The target was the ATP-dependent Clp protease adaptor ClpS from a Bacteroidales bacterium.

Target sequence: MKTSPKKQENIHISNRTEHCLILHNDSKNTFEFIIESLVDLCHHDPYQASQCALIAHYKGKCDIKKGMLEDLELLVKSFNKRGIVVTIE

Starting nanobody, numbered sequentially along the chain: QVQLVESGGGLVQAGGSLRLSCVVSGSIFSLHTYGWYRQAPGKQRELVAAITSGGYTFYVDSVKGRFTISKDNAKKTVYLQMNSLKPEDTADYFCNLILRMDAESGVWGQGTQVTVSS

Modelled complex:
């Protein structure tokens, strides 16, 4: 009798539901740096970036990008490298 | 040191207009984002409008279509044109150099009072 090695299947059921990347206000980053980072990382035009930053300033947070979880996780890493805290919902 | 001085407040009847000015000194004016905030008695200070260093504007819903924020880099001045004024617009209006994502880190002026009578 031969025992087969266990097959590890990474059935990565990619979440087909779009998730949302959330920018939070903070007391560390300058307002202009946040706008530049939205343009650089999320490819917002300057109007969108300005609106998102001002909404987060005014309301405490703002949805800044929708997408698949895997793509948003890469963006979280990029924002973290800049010292900017974002979350996925 | 950075200073902001507001002016242009006053008493006006409902439906009237006022233009507020905020003169900024002690900084490189064109590199910053500025906001107008207001505080009614017993209420917290709230954002009304903002203009970024690049000239993009933002308005809260209650003032859209009635208020216009603008700036003049040569005069180092931020303006708030307020039209179709309502009694609920009565407040102290403050100019702020928005330094960080939170408003409390910014540099504030002393304010100018706007009173709208019915």
């Amino acid at each position: 009798m031969k025992t087969s090695p266990k097959k590890q299947e990474n059935i990565h059921i990619s979440n087909r539901t779009e998730h949302c990347l959330i920018l939070h206000n903070d007391s560390k980053n300058t307002f202009e740096f946040i706008i530049e980072s939205l343009v650089d990382l999320c490819h917002h035009d300057p109007y969108q970036a300005s609106q998102c930053a001002l909404i987060a300033h005014y309301k405490g947070k703002c949805d800044i990008k929708k997408g698949m979880l895997e793509d948003l996780e890469l963006l979280v890493k990029s924002f973290n490298k800049r010292g900017i805290v974002v979350t996925i919902e | 040191q950075v200073q902001l001085v507001e002016s242009g407040g006053g008493l006006v009847q409902a439906g009237g207009s006022l233009r507020l000015s905020c003169v900024v000194s002690g900084s490189i004016f064109s590199l910053h984002t500025y906001g107008w905030y207001r505080q009614a008695p017993g209420k917290q200070r709230e954002l009304v409008a903002a203009i970024t260093s690049g000239g993009y504007t933002f308005y809260v819903d209650s003032v859209k279509g009635r208020f216009t924020i603008s700036k003049d880099n040569a005069k180092k001045t931020v303006y708030l044109q307020m039209n179709s004024l309502k009694p609920e617009d009565t407040a102290d209006y403050f100019c702020n150099l928005i330094l960080r994502m939170d408003a409390e880190s910014g540099v504030w002026g002393q304010g100018t009072q706007v009173t709208v009578s019915s």

All structures and binding outcomes described here were computed, not measured.

The first mutant, Y56I/F58P/I98V, ranked worse than the starting design and could not be placed reliably on the target. In the binder's CDR2, Y56 had rested against target P46, Y47 and S50, and F58 against target L54, I55 and Y58. In CDR3, I98 had met the target's F31 and H57. All three swaps shrank side chains, probably leaving this largely nonpolar surface less well covered.

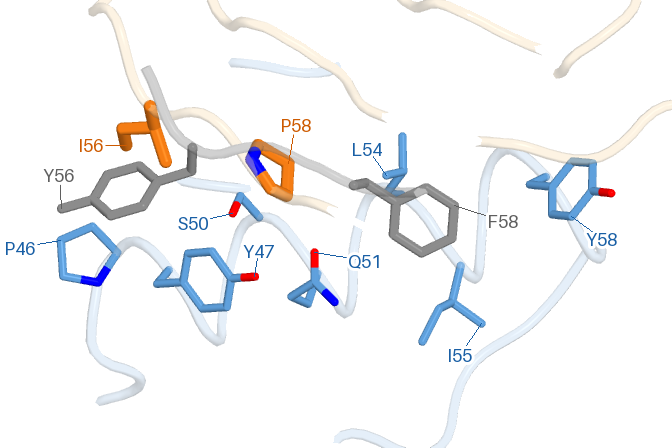
The F58P and Y56I swaps near target P46, Y47, L54 and Y58, with old side chains in gray, new ones in orange and target residues in blue. Here and below, any dashes link polar atoms that lie close in one sampled model; only those that persist from model to model count as bonds in the text.

S53A/M101I was a poorer predicted binder than the start. Position 53 in CDR2 only grazed target E32, before and after. M101 in CDR3 had nestled among target N25, D26, F31, I34, A53 and A56. Isoleucine kept much of that packing and a backbone hydrogen bond to target H57, but the main-chain bonds with target D26 and N29 disappeared, a plausible cost.

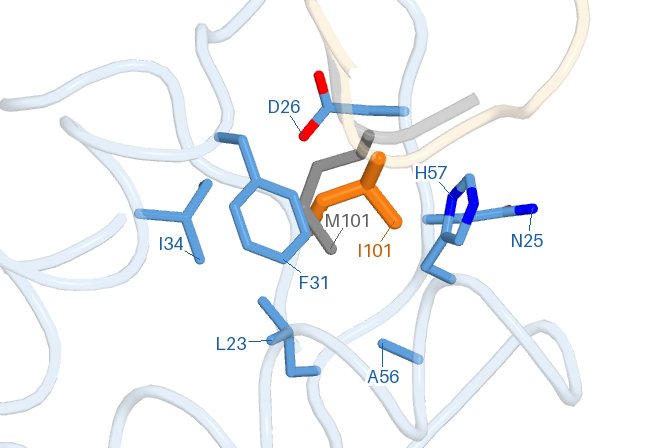
M101I beside target N25, D26, F31, I34 and H57.

T33K/A50G/M101I was predicted to be strongly deleterious, and no dependable pose emerged. T33 in CDR1 had leaned on target F31 while hydrogen-bonding to target E32 through both side chain and backbone. Lysine could complement that glutamate's charge but may have been too long for the site. Glycine also removed the methyl group with which binder A50 had touched target L54.

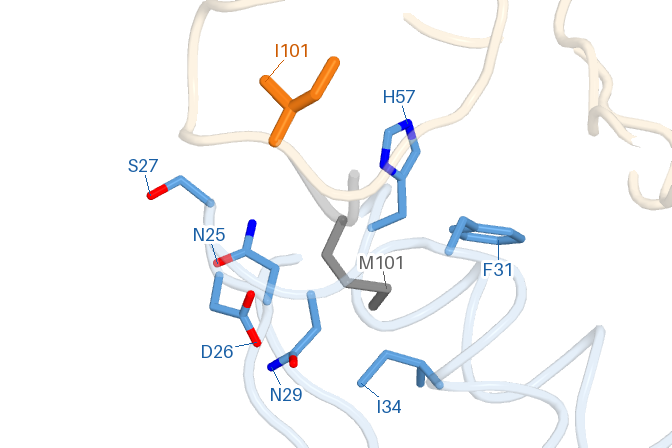
M101I laid onto the earlier design's pose, near target D26, N29, F31 and I34.

The mutant M101I/A103S was inferior to the start by the score. I101 packed broadly but again lacked the main-chain bonds with target D26 and N29, and binder R100 lost its bond to the backbone of target K28. Position 103 stayed at the fringe of target H57. A new contact between binder D102 and target N25 apparently did not make up for the lost bonds.

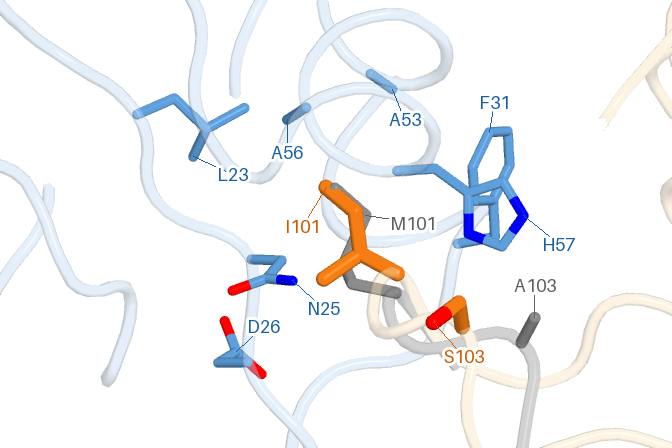
M101I and A103S with target N25, D26, F31, A56 and H57.

T33L/T57V ranked worse, with an uncertain pose. Both swaps replaced a hydroxyl with hydrocarbon. Binder T57 had bonded to target Q51 through its backbone, which valine retains, so the loss of T33's side-chain bond to target E32 was the likelier cause, though it was not tested alone.

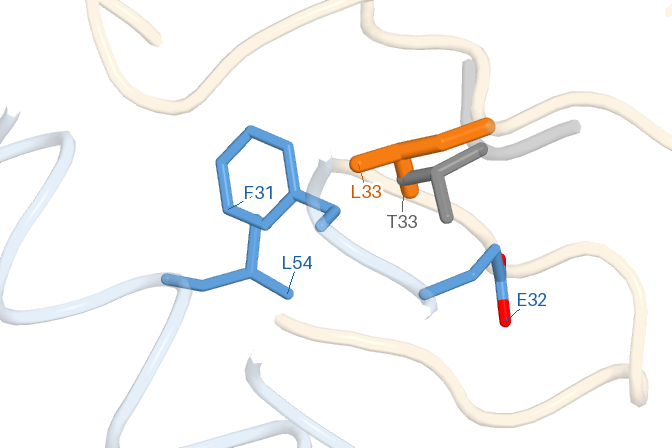
T33L next to target F31, E32 and L54.

For I98T/R100S, the prediction was a large destabilization of the complex, with no trustworthy pose. Threonine offered less nonpolar surface to the target's F31 and H57. Serine was probably too short to replace R100, which had lain along target S27, K28 and N29 and bonded to the K28 backbone.

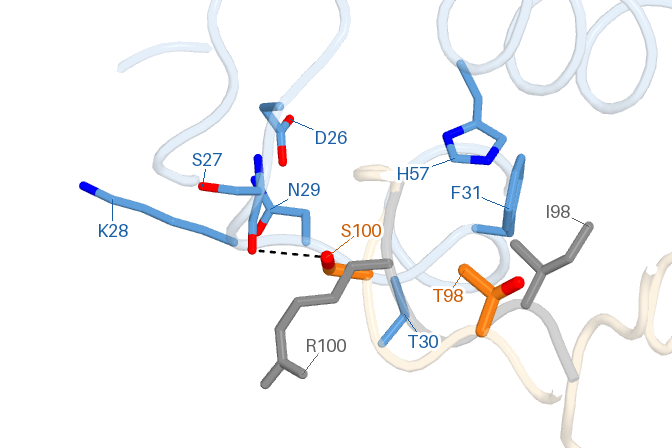
R100S and I98T near target S27, K28, N29, F31 and H57.

T33I/Y56R was a far poorer predicted binder, and its placement was also unresolved. Isoleucine removed the hydroxyl facing target E32, while arginine put a flexible, charged chain where a flat ring had met target P46 and Y47. Either change could have been responsible.

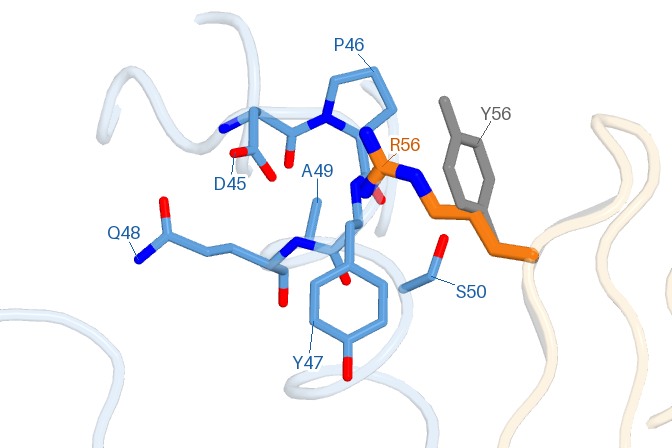
Y56R laid onto the earlier design's pose, beside target P46, Y47 and S50.

L31S/M101L was predicted to be beneficial and replaced the start as the running best. Binder position 31, in CDR1, only skirted target E32 with either residue. L101 reached the target's L23 and still met N25, F31, I34 and A53, keeping backbone bonds with D26 and H57 but not N29. Leucine may have suited this partly hydrophobic pocket, or serine may have suited a position so little engaged with the target.

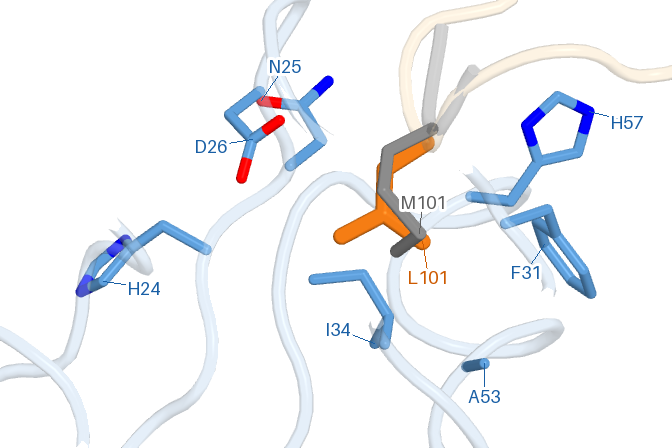
M101L among target N25, D26, F31, I34, A53 and H57.

L101M/A103P/E104D was predicted to be about neutral, so the running best was retained. Methionine gave up target L23 and exchanged the main-chain bond with target D26 for one with N29. P103 settled against target H57, and position 104 made no lasting contact. Binder S53 gained a bond to target E32, and binder R100 reached target T30. These gains and losses seemingly balanced.

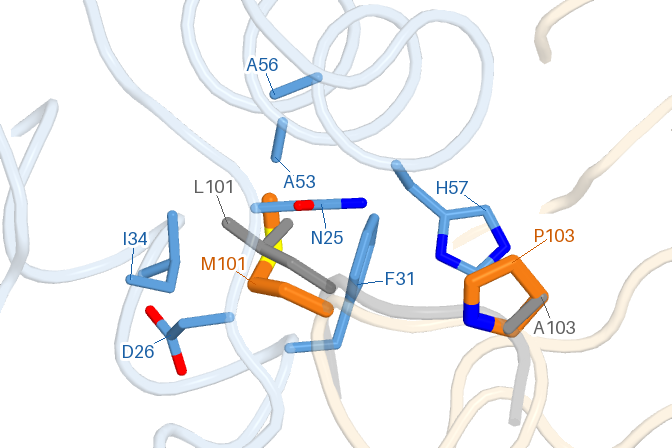
L101M and A103P near target D26, F31, I34, A56 and H57.

The mutant T33N/S53Y ranked worse than the running best. N33 still touched target F31 and hydrogen-bonded to target E32, but the additional bond from the binder's backbone was gone. Y53 now lay against that same glutamate. Merely being polar may not have been enough at position 33, although the bulky tyrosine could also have disturbed the fit.

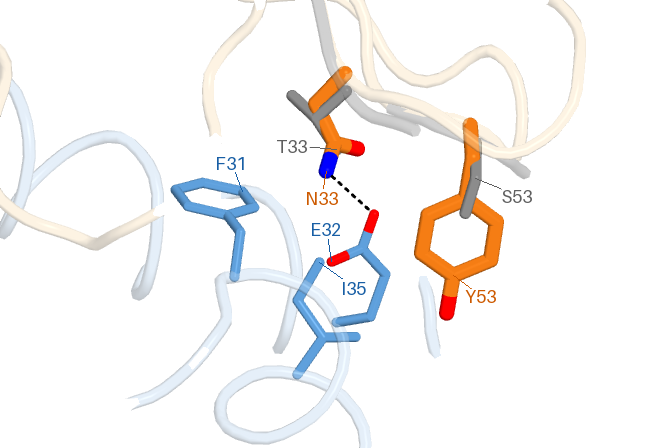
T33N and S53Y with target F31, E32 and I35.

S31Y/T33I/D102E was far inferior by the score and gave no reliable pose. It added a large ring at the edge of CDR1, once more removed the T33 hydroxyl, and lengthened the CDR3 aspartate that had fitted against target D26 and S27. T33I was a suspect from its earlier appearance, but its effect could not be separated.

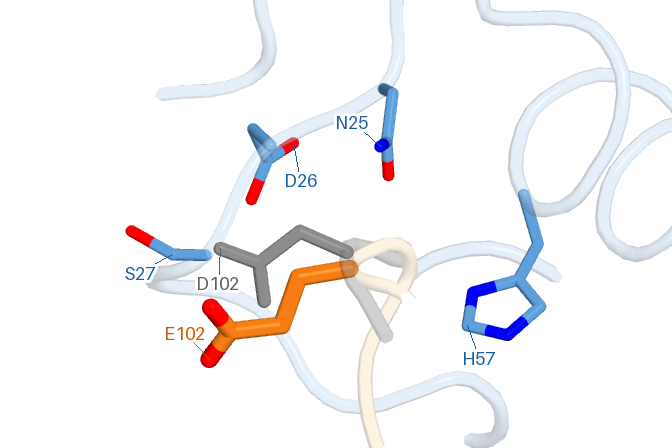
D102E beside target N25, D26, S27 and H57.

T52H/D102Q was predicted to destabilize the complex. Binder T52 in CDR2 had made only glancing contacts, whereas histidine bonded to target E32 and pressed against target I35 and S50. Q102 kept the aspartate's contacts and added target N25. Binder L101, however, lost its main-chain bond with target D26. That loss may have mattered, but the contacts did not clearly explain the result.

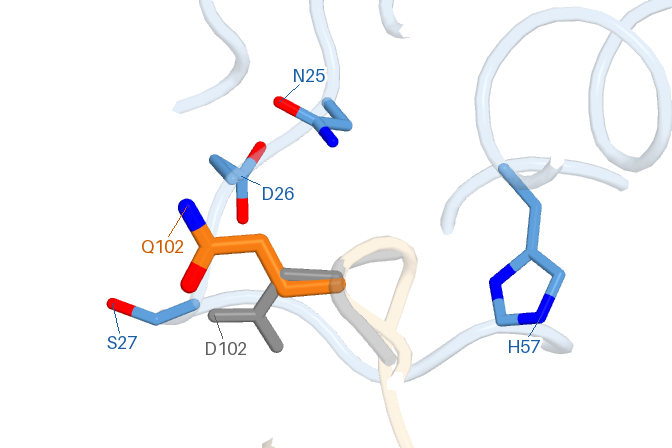
D102Q near target N25, D26, S27 and H57.

R100L/L101I/A103S was superior by the score and became the running best. L100 gave up arginine's bonds to the backbone of target S27 and K28, lying instead against S27 and T30. I101 met the target's L23, N25, D26, I34 and A56, and its main chain bonded with N29 in place of D26. S103 remained peripheral, while binder D102 gained contact with target N25 and a bond to the S27 backbone. Isoleucine at 101 had appeared in poorer mutants, even alongside S103, so its value probably depended on the surrounding residues and how the loop sat.

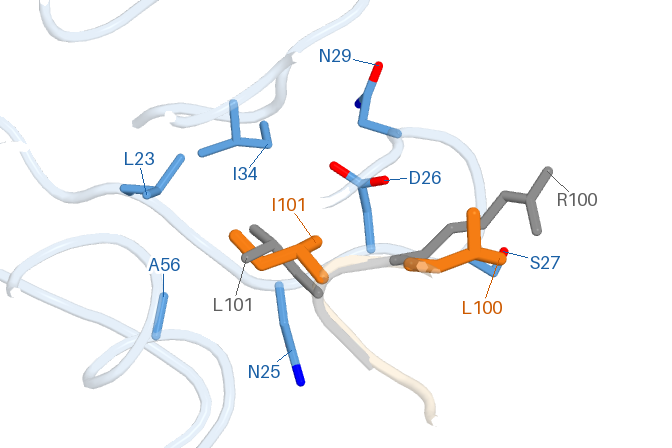
L101I and R100L with target L23, N25, D26, S27, N29 and I34.

I98Y/L100H ranked far worse. Locally it looked favorable: Y98 added a hydrogen bond to target H57, and H100 bonded to the backbone of target S27. Elsewhere, binder L99 lost its main-chain bond with target F31, binder A50 left target L54, and binder F58 left target I55. The new rings may have levered the binder away from its established contacts.

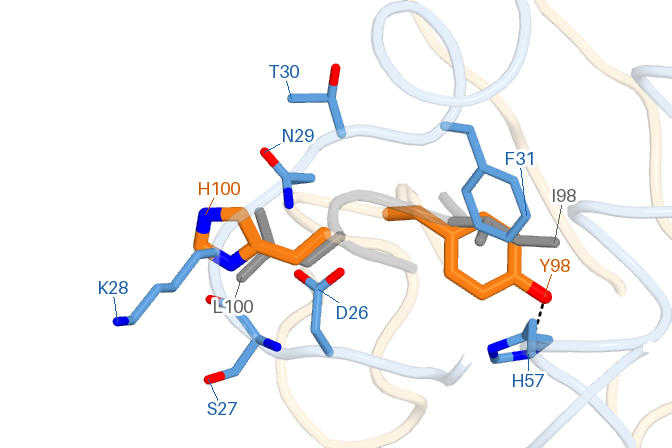
L100H and I98Y near target S27, K28, N29, F31 and H57.

The swaps F58P/S103D were predicted to be severely deleterious, leaving the pose in doubt. Proline removed the ring that had covered target L54 and I55, and its missing amide hydrogen could have distorted the binder's strand. Aspartate added a charge near target H57. The earlier F58P mutant had also lacked a clear pose, which pointed to the proline without proving it responsible.

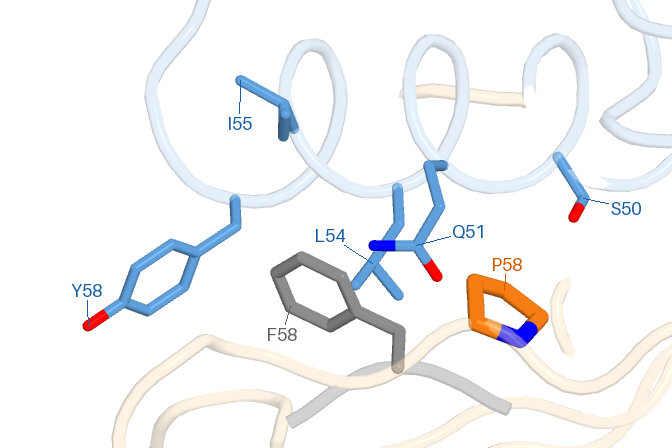
F58P beside target Q51, L54, I55 and Y58.

L100P/S103T was a much poorer predicted binder, again without a settled pose. Threonine was a small change at a marginal position. Proline, besides removing the leucine that had met target S27 and T30, constrained the backbone between binder L99 and I101. Both neighbors made main-chain bonds with the target, so a distortion there was a reasonable explanation.

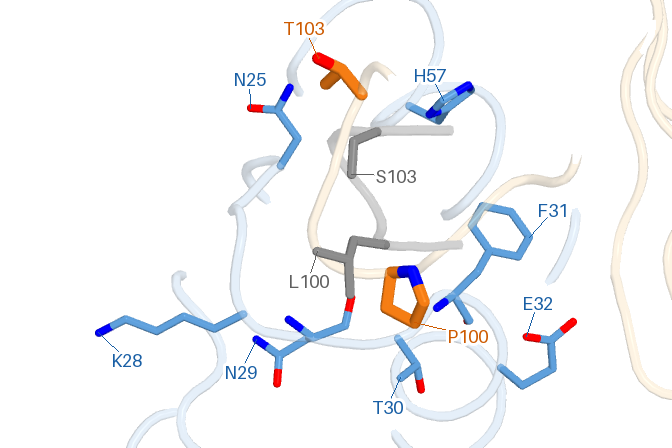
L100P and S103T laid onto the earlier design's pose, near target N29, T30, F31 and H57.

I98M/L100R was predicted to stabilize the complex and became the running best. M98 kept the contacts with target F31 and H57, perhaps fitting more easily because it is unbranched. The restored R100 lay along target S27, K28 and N29 and again bonded to the S27 and K28 backbone. Binder T52 gained packing against target I35, while binder I101 lost target A56. Neither swap could be credited alone.

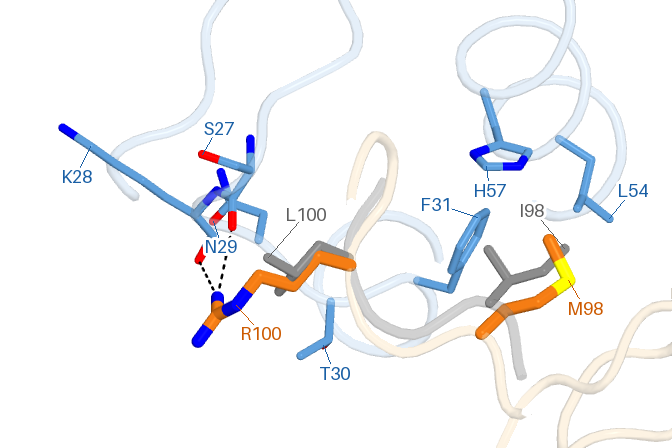
L100R and I98M with target S27, K28, N29, F31 and H57.

This mutant was the best overall and ranked far better than the start, with a confidently predicted interface. It carried L31S, I98M, M101I and A103S.

Its sequence was: QVQLVESGGGLVQAGGSLRLSCVVSGSIFSSHTYGWYRQAPGKQRELVAAITSGGYTFYVDSVKGRFTISKDNAKKTVYLQMNSLKPEDTADYFCNLMLRIDSESGVWGQGTQVTVSS

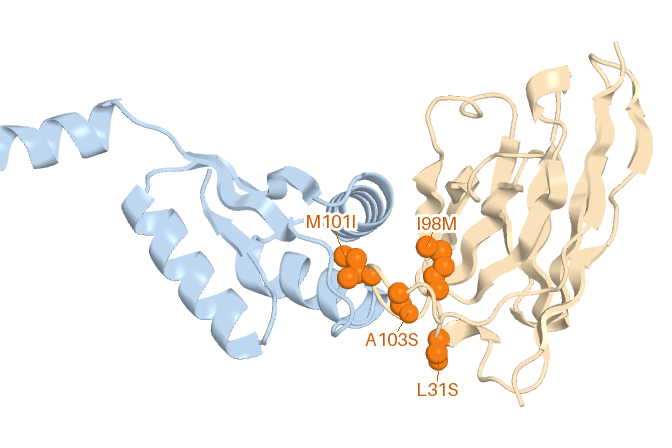
The whole final complex, with the target in pale blue, the binder in pale orange and side chains that differ from the start as orange spheres.

The predictions favored a binder whose CDR3 ran along target residues 25 to 31, held by main-chain bonds from L99, I101 and D102. Position 101 called for a hydrophobic side chain near target F31 and I34, with methionine, leucine or isoleucine serving according to context. Methionine or isoleucine suited position 98, against target F31 and H57. Arginine at 100 bonded to the target's backbone, though leucine was tolerated, and aspartate was preferred at 102.

Outside CDR3, the predictions favored the small hydroxyl-bearing T33 at target E32, and the aromatic Y56 and F58 on the target helix from P46 to Y58. Binder Y37, L47, A50, T57 and V60 also met that helix. Mutants that replaced T33, removed either CDR2 ring, put proline at 58 or 100, or brought rings into 98 and 100 all ranked worse, although each carried more than one swap. New local contacts were often insufficient when existing backbone bonds were lost.